# Mutations in an antibody Fv modelled against the UBA4 rhodanese domain

An arginine near the target's N terminus marks this site, reaching between the antibody's heavy and light chains. The target is the rhodanese domain of the adenylyltransferase and sulfurtransferase UBA4 from Lodderomyces elongisporus. All structures and binding outcomes here are computed predictions rather than measurements.

Target sequence: QSREHTLIDVRPKEQFEITNLPGSINLDWPLVFSKCDNDKIDLLLPQDITKADQLYVICRFGNDSQLATAKLIEAGYLNAKDIIGGLNKWSEDIDAAFP

Starting Fv: VH: QVQLVQSGAEVKKPGSSVKVSCKASGYTFNGDYINWVRQAPGQGLEWMGEILVIFGLLYYNEKFKAKATITADKSTSTAYMELSSLRSEDTAVYYCARVDFEDNAGMDYWGQGTTVTVSS VL: DIQMTQSPSSLSASVGDRVTITCRASQDISNRLNWYQQKPGKAPKLLIYYADKLESGVPSRFSGSGSGTDFTFTISSLQPEDIATYFCQQMSSYPITFGGGTKVEIK

Co-folded model of the target and the binder:
């Protein structure tokens, strides 16, 4: 099992651009990802991401990331995992300056 | 600065259990992986498992999955590893070590080690 | 599991010598190879991560190279304080695995 992971931030692009976790990839759930056909999801991801990769999916509070994770799993990304508590938990527990 | 301080040496009888603690100070416990590594006398290093503290994600070496239980308490910045059904071959030094989640590079801070001796 | 084969298991060299240790992975680990130094009675210390990046505070005589399956650790000019056992470690796949170690001594 690969230990390498990719952090996918499904918040709106505008929120991602204000602040984000280093190394994370934005996949805007409300405007883009939620509307994408499952067979075209790989076009939204960097080329080096495979369906075997460990994908951690995060949003602000966990609501959109739960839905986005389910969609990734339906599309064959079986190692996708929703991050419970989201960036709010990061802000509370790690970096209070994270808006 | 990051510092990991482990609980003291333990002498145990076969069949008992032990819980080793690893207290972090100096920031960012919640943003770390905490790894457990053992070293039997005169032997090399053997990875036992890790926890990504903020999200509670656990990964075990299958060899130790029935032996070890890894937990963390965010409120006290302390990770724990409990070893059950101790046998003489469990005699070793047990280290905790952190990996920064964000750079995911290496085990950059280590505890001082906890010697567990299992003897009849 | 990815096996890490480290050689030699021990070596003896003079102060000032160039020391080379190799580490071979049983499968491709990209650049996810770290090197640690362990002195007797002490915890390991990270020297090199991502195959060739020097950890902060580590002297520049230490270096690493390689990718894929074959990796090399070098001490350009051996010093008395470098007496230790050196371990490689892959972090590409679970379980994380270490090489068997190389004990470095002064002649």
């Amino acid at each position: 099992q690969s230990r390498e992971h990719t952090l996918i931030d499904v918040r709106p692009k505008e929120q991602f651009e204000i602040t984000n976790l280093p190394g994370s990839i934005n996949l805007d759930w409300p405007l883009v990802f939620s509307k994408c056909d499952n067979d075209k999801i790989d076009l939204l991801l960097p080329q080096d991401i495979t369906k075997a990769d460990q994908l951690y999916v995060i949003c602000r509070f966990g609501n959109d990331s739960q839905l986005a994770t389910a969609k990734l799993i339906e599309a064959g990304y079986l190692n996708a995992k929703d991050i419970i508590g989201g960036l709010n938990k990061w802000s509370e527990d790690i970096d209070a300056a994270f808006p | 600065q990051v510092q990991l301080v482990q609980s003291g040496a333990e002498v145990k009888k076969p069949g008992s259990s032990v819980k080793v603690s690893c207290k972090a100070s100096g920031y960012t416990f919640n943003g770390d992986y905490i790894n457990w590594v053992r070293q039997a006398p005169g032997q090399g290093l053997e990875w036992m498992g890790e926890i990504l503290v903020i999200f509670g994600l656990l990964y075990y070496n299958e060899k130790f999955k029935a032996k070890a239980t890894i937990t963390a308490d965010k409120s006290t910045s302390t990770a724990y590893m409990e070893l059950s059904s101790l046998r003489s071959e469990d005699t070793a030094v047990y280290y905790c070590a952190r990996v920064d989640f964000e750079d995911n590079a290496g085990m950059d801070y280590w505890g001082q080690g906890t010697t567990v001796t299992v003897s009849s | 599991d990815i096996q890490m084969t480290q050689s030699p298991s021990s070596l003896s060299a003079s102060v000032g010598d160039r020391v080379t240790i190799t580490c071979r992975a049983s499968q491709d680990i990209s650049n996810r190879l770290n090197w640690y130094q362990q002195k007797p009675g002490k915890a390991p210390k990270l020297l090199i991560y991502y195959a060739d990046k020097l950890e902060s505070g580590v002297p520049s005589r230490f270096s690493g190279s390689g990718s894929g399956t074959d990796f090399t650790f070098t001490i350009s000019s051996l010093q008395p304080e470098d007496i230790a056992t050196y371990f490689c470690q892959q972090m590409s796949s679970y379980p994380i695995t270490f090489g068997g170690g190389t004990k470095v001594e002064i002649k």

Numbering is sequential along each chain. Initially, target R3 forms a salt bridge with heavy-chain E50 and a backbone hydrogen bond with light-chain S92. Heavy-chain CDR-H2 covers a largely hydrophobic surface that includes target Y56, I58, I83, W90 and I94. Each design is compared with the parent sequence, the best one up to that point.

## Heavy-chain Y59F

Engineered into the parent sequence, heavy-chain Y59F preserves predicted binding. The CDR-H2 tyrosine hydrogen-bonds to target Y56, whereas phenylalanine, lacking the hydroxyl, rests against that residue. Ring contact appears sufficient here, and the parent sequence is unchanged.

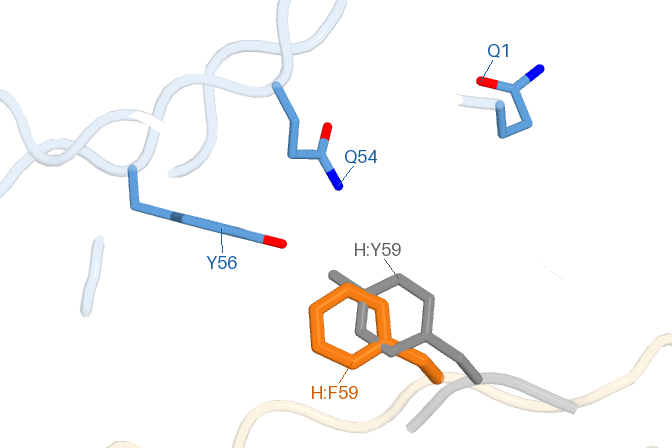
Heavy-chain Y59F near target Q1, Q54 and Y56, with the old side chain gray, the new one orange and target residues blue. These views use one predicted model apiece and draw its polar contacts as dashes; some don't hold up in repeat predictions, and the text doesn't count them.

## Heavy-chain F55Y and light-chain Y94A

The design with heavy-chain F55Y and light-chain Y94A underperforms the parent sequence in the prediction. It has no reliable docking, so only the former contacts can suggest a cause. Heavy-chain F55 lies against target I58 and I83, where a hydroxyl may be costly to bury. In CDR-L3, alanine removes the light-chain ring that covers target Q1 and R3. Neither mutation is kept.

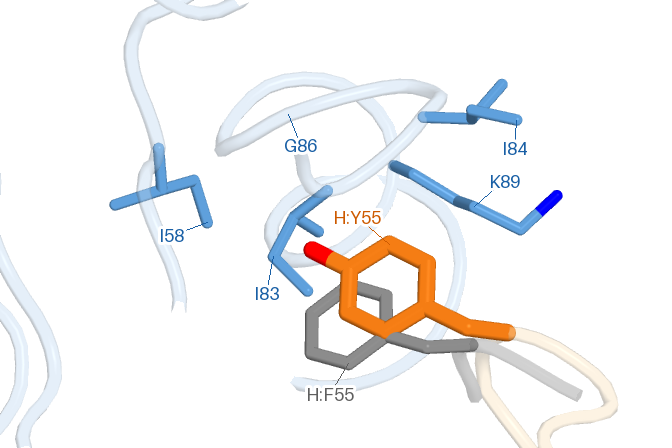
Heavy-chain F55Y, overlaid on the parent pose, near target I58, I83 and K89.

## Heavy-chain I54V

Heavy-chain I54V merits a look, as it does not move predicted binding. Isoleucine at this CDR-H2 position contacts target K89, W90 and I94, and the shorter valine gives up K89. That contact seems dispensable while the hydrophobic partners remain covered. The parent sequence retains isoleucine.

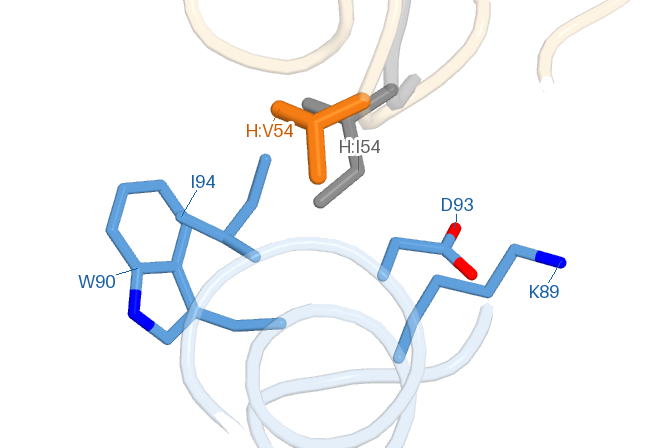
Heavy-chain I54V near target K89, W90 and I94.

## Heavy-chain L57E and F101Y

Heavy-chain L57E and F101Y, when placed in the parent sequence, shift predicted binding favorably. Heavy-chain position 57 leaves target Y56 to lie against K81, a complementary charge, although no salt bridge forms. In CDR-H3, tyrosine keeps the phenylalanine's contact with target H5, adds a backbone hydrogen bond to it and reaches Y56.

Heavy-chain L52 and F55 also move onto target Y56, heavy-chain Y59 gains a hydrogen bond to target Q54, and heavy-chain I54 loses target K89. The gain cannot be assigned to either mutation alone, and both are carried forward.

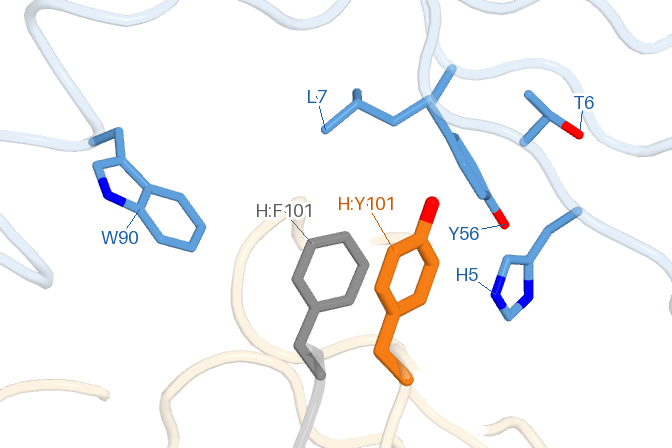
Heavy-chain F101Y near target H5, Y56 and W90.

## Heavy-chain Y59F and light-chain S93Y

Introduced together, heavy-chain Y59F and light-chain S93Y leave predicted binding about level. The phenylalanine gives up hydrogen bonds to target Q54 and Y56 and simply leans on Q54. The CDR-L3 tyrosine covers target Q1 and S2, which serine only grazes. Elsewhere, heavy-chain E57 forms a salt bridge with target K81, and heavy-chain Y101 loses target Y56. These changes may offset each other, and the parent sequence stands.

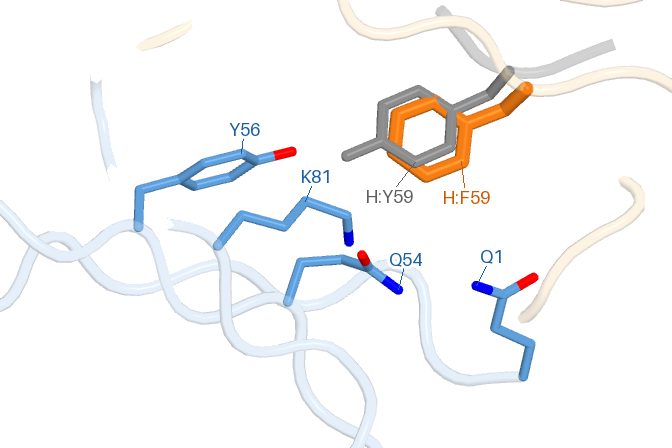
Heavy-chain Y59F near target Q54, Y56 and K81.

## Heavy-chain V99E and light-chain I96Q

Heavy-chain V99E combined with light-chain I96Q falls below the parent sequence in predicted binding, and its placement is uncertain. Both positions border target R3, the CDR-H3 valine marginally and the CDR-L3 isoleucine closely. Glutamate offers a countercharge, but glutamine removes a nonpolar surface that may support the arginine. Their effects are not separated here, and the pair is dropped.

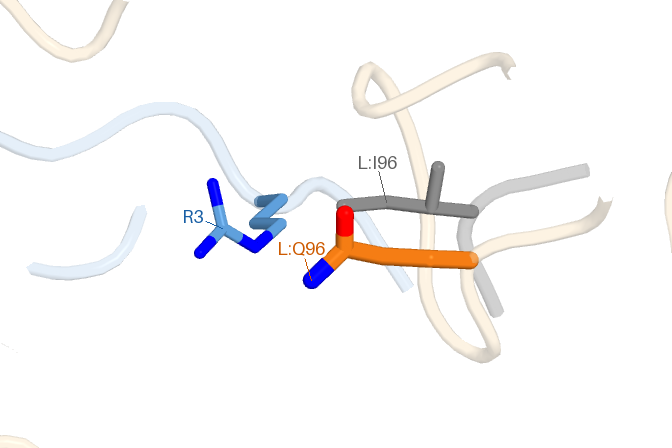
Light-chain I96Q beside target R3.

## Heavy-chain L52Y and E57A

Heavy-chain L52Y with E57A deserves a look, because it severely impairs predicted binding. No dependable complex emerges. The CDR-H2 leucine sits against target Y56, where a larger ring may not fit, and alanine withdraws the acidic side chain from target K81. Both mutations are discarded.

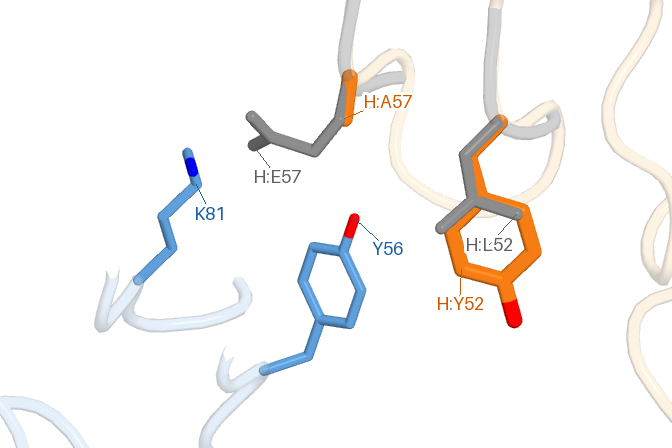
Heavy-chain L52Y and E57A, overlaid on the parent pose, near target Y56 and K81.

## Heavy-chain Y33D and L52I

Placing heavy-chain Y33D and L52I in the parent sequence shifts predicted binding sharply downward. The docking is unresolved. The CDR-H1 tyrosine contacts target R3 and H5 and hydrogen-bonds to H5, a span that aspartate probably cannot cover. Isoleucine branches closer to the backbone than leucine and may fit differently against target Y56. Neither is retained.

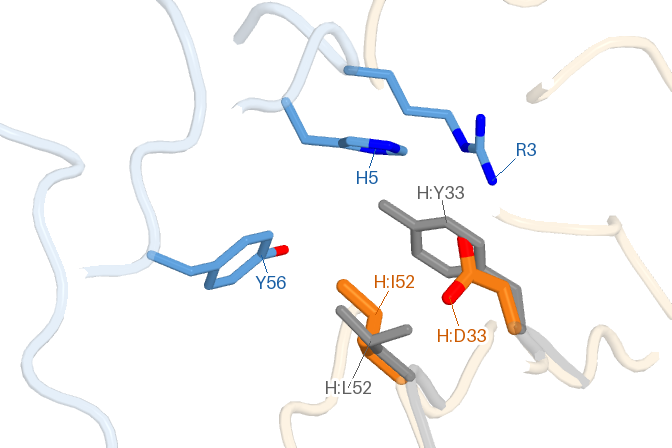
Heavy-chain Y33D and L52I, overlaid on the parent pose, near target R3, H5 and Y56.

## Heavy-chain Y101F and light-chain R32Y

Built into the parent sequence, heavy-chain Y101F and light-chain R32Y loosen predicted binding. The model cannot place this design with confidence. The first mutation removes the hydroxyl from a ring lying against target H5 and Y56, and the second removes the CDR-L1 charge that pairs with target E4. Either loss could contribute, and the parent sequence remains.

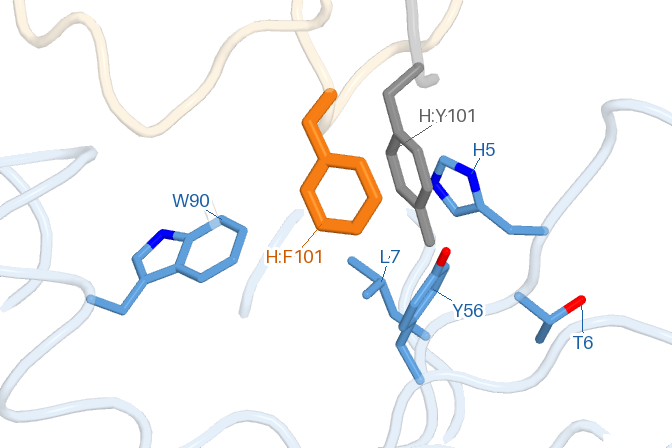
Heavy-chain Y101F near target H5, Y56 and W90.

## Heavy-chain Y33W and light-chain S92F

The heavy-chain Y33W and light-chain S92F design ranks far below the parent sequence in the prediction, without a trustworthy pose. Both mutations add bulk around target R3. Tryptophan replaces the tyrosine that hydrogen-bonds to target H5, while phenylalanine may displace the CDR-L3 backbone that bonds to R3. The pair is set aside.

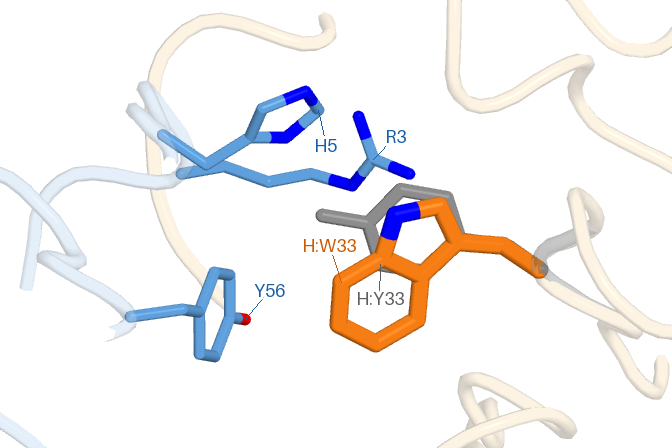
Heavy-chain Y33W, overlaid on the parent pose, near target R3, H5 and Y56.

## Heavy-chain E57L and V99E

Heavy-chain E57L with V99E is worth examining, because it improves predicted binding. The restored leucine trades target K81 for the hydrophobic surfaces of Y56 and I83. Glutamate turns a marginal contact with target R3 into a salt bridge. Heavy-chain F55 gains target L21 and I58, and heavy-chain I54 regains target K89. CDR-H1 loosens, with heavy-chain N30 losing target I94 and heavy-chain Y33 losing its close contact with R3 and its bond to H5.

Both mutations enter the parent sequence, with the credit undivided. Heavy-chain V99E is evidently tolerated here, which casts suspicion on light-chain I96Q in the earlier pairing.

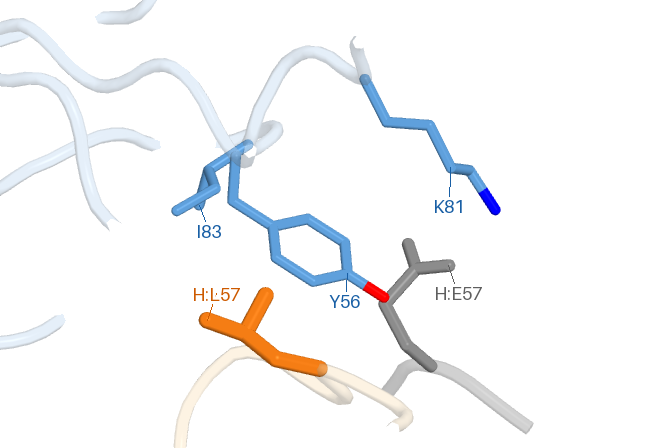
Heavy-chain E57L near target Y56, K81 and I83.

## Heavy-chain F55W and light-chain Y94R

Heavy-chain F55W and light-chain Y94R, when added to the parent sequence, move predicted binding steeply downward. No credible docking results. Heavy-chain F55 now nests among target L21, I58, I83, K89 and W90, possibly too snugly to admit tryptophan. The light-chain arginine replaces a ring against target R3 with a like charge. Neither mutation is adopted.

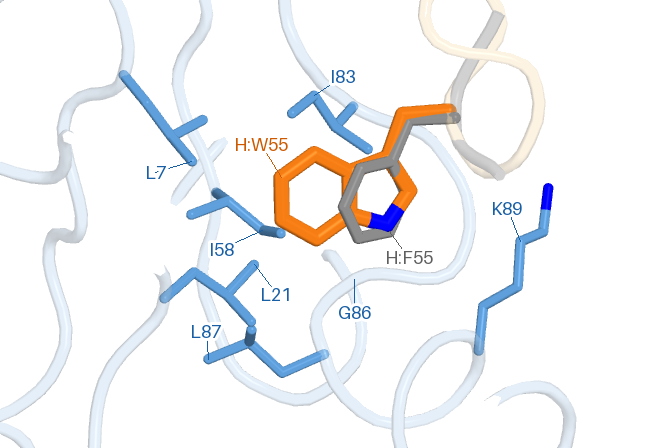
Heavy-chain F55W, overlaid on the parent pose, near target L21, I58, I83 and K89.

## Heavy-chain Y33W and light-chain I96F

Engineered into the parent sequence, heavy-chain Y33W and light-chain I96F greatly weaken predicted binding. The complex is poorly defined. Heavy-chain Y33 now only brushes target R3, so lost contacts explain little there, while light-chain I96 lies directly against it. Larger rings may crowd the arginine or disturb the pairing of the antibody chains. Both are dropped.

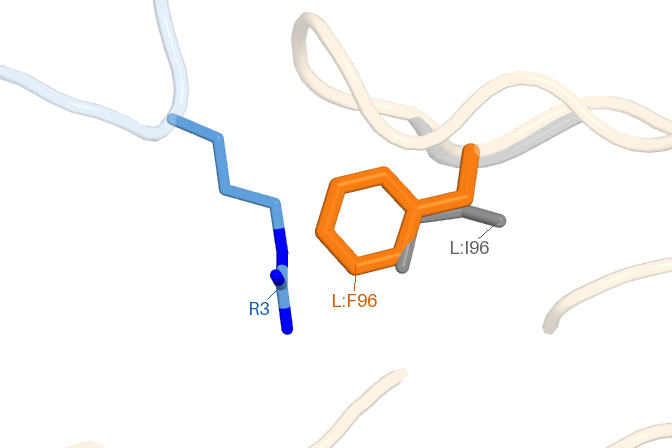
Light-chain I96F, overlaid on the parent pose, beside target R3.

## Heavy-chain G31K and Y59M

The design carrying heavy-chain G31K and Y59M substantially underperforms the parent sequence in the prediction. Its orientation is unreliable. Lysine adds bulk and charge to CDR-H1 where glycine just reaches target I94. Methionine replaces a tyrosine that hydrogen-bonds to target T6 and contacts T6 and Y56. Since phenylalanine is tolerated there in earlier designs, the ring may matter more than the hydroxyl, though the lysine could account for the loss. The parent sequence is unchanged.

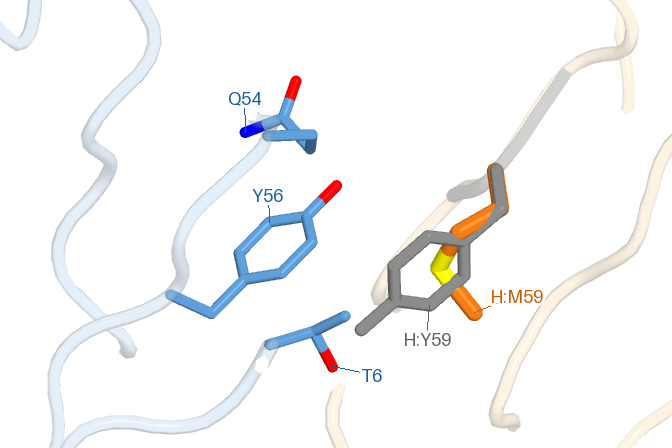
Heavy-chain Y59M, overlaid on the parent pose, near target T6, Q54 and Y56.

## Heavy-chain E99T and Y101I

Heavy-chain E99T with Y101I merits attention, as it strongly impairs predicted binding. The model settles on no convincing pose. Threonine cannot sustain the salt bridge to target R3. Heavy-chain Y101 now lies against target P22 and W90 and hydrogen-bonds to the P22 backbone, and isoleucine supplies neither its ring nor its hydroxyl. Neither mutation is kept.

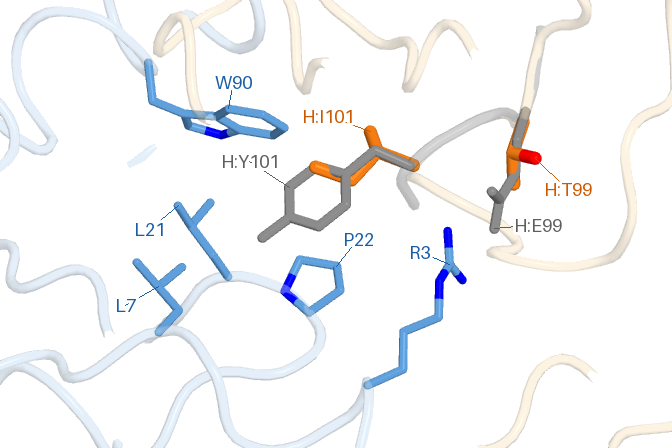
Heavy-chain E99T and Y101I, overlaid on the parent pose, near target R3, P22 and W90.

## Heavy-chain F55Y and Y101K

Heavy-chain F55Y and Y101K, placed in the parent sequence, shift predicted binding very unfavorably. Again the docking is uncertain. Tyrosine brings a hydroxyl toward target L21, I58 and I83, and lysine substitutes a flexible, charged chain for the ring against target P22 and W90. Both plausibly put polar groups on greasy surfaces, and both are discarded.

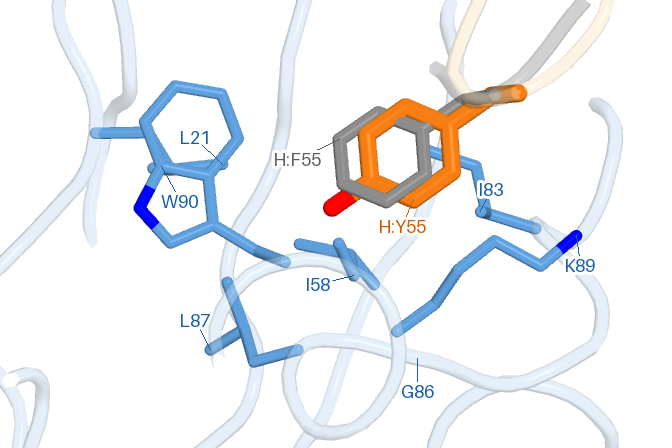
Heavy-chain F55Y, overlaid on the parent pose, near target L21, I58, I83 and W90.

## Light-chain S93Y

Introduced alone, light-chain S93Y tightens predicted binding. Serine only skims target Q1, S2 and R3, whereas tyrosine lies against Q1 and S2, probably giving the target's N terminus a broader surface to rest on. The gain belongs to this mutation, which joins the parent sequence. Its earlier neutral result may reflect the accompanying heavy-chain Y59F or the different background.

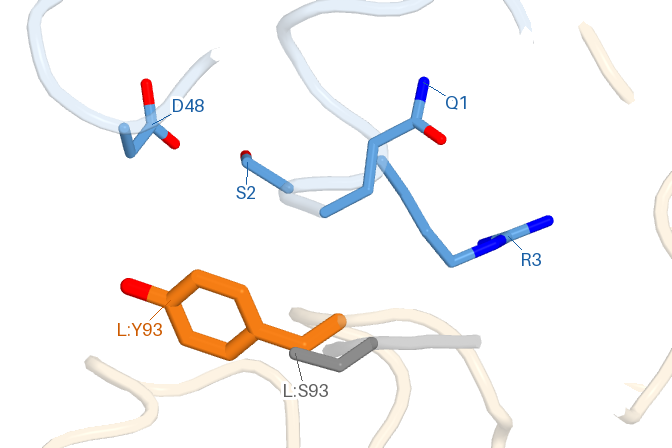
Light-chain S93Y near target Q1, S2, R3 and D48.

## Heavy-chain G56D and L57P

The heavy-chain G56D and L57P design falls far short of the parent sequence in predicted binding and yields no secure pose. The glycine has little contact with target Y56 but may permit a CDR-H2 turn that aspartate disfavors. Proline constrains the backbone and removes the leucine's reach to target L7, Y56 and I83. Neither is carried forward.

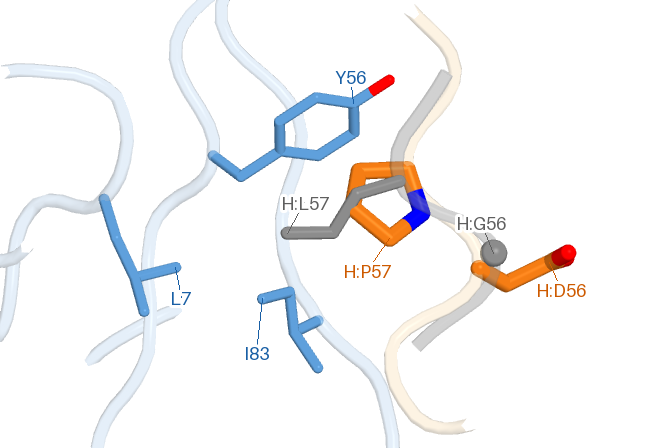
Heavy-chain G56D and L57P, overlaid on the parent pose, near target L7, Y56 and I83.

## The resulting Fv

The best design differs from the start by heavy-chain V99E and F101Y and light-chain S93Y. Its predicted binding is far better than that of the starting Fv, and its interface is modelled with confidence.

Final Fv: VH: QVQLVQSGAEVKKPGSSVKVSCKASGYTFNGDYINWVRQAPGQGLEWMGEILVIFGLLYYNEKFKAKATITADKSTSTAYMELSSLRSEDTAVYYCAREDYEDNAGMDYWGQGTTVTVSS VL: DIQMTQSPSSLSASVGDRVTITCRASQDISNRLNWYQQKPGKAPKLLIYYADKLESGVPSRFSGSGSGTDFTFTISSLQPEDIATYFCQQMSYYPITFGGGTKVEIK

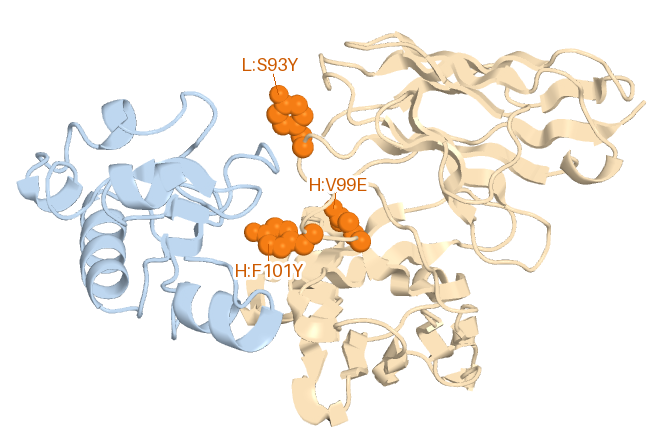
The final complex, with the target pale blue, the binder pale orange and side chains that differ from the start as orange spheres.

## What the target asks of a binder

Around target R3, the predictions favor acidic side chains at heavy-chain 50 and 99 and a nonpolar support from light-chain I96. Light-chain S92 and Y94 bond to the target's N terminus through their backbones, and tyrosines at light-chain 93 and 94 cover it.

On the hydrophobic surface, they favor phenylalanine at heavy-chain 55 against target L21, I58 and I83, and leucine at heavy-chain 57, although glutamate also appears there in an improved design. Heavy-chain 54 accepts isoleucine or valine against target W90 and I94. Heavy-chain 59 suits an aromatic ring near target Q54 and Y56, and heavy-chain 101 suits tyrosine against target P22 and W90.

The predictions disfavor added bulk or positive charge around target R3, larger or more polar rings at heavy-chain 55, loss of the ring at heavy-chain 101, and replacement of heavy-chain Y33, L52 or the G56–L57 segment. These cautions are tentative, because each rests on paired mutations in designs without a reliable pose.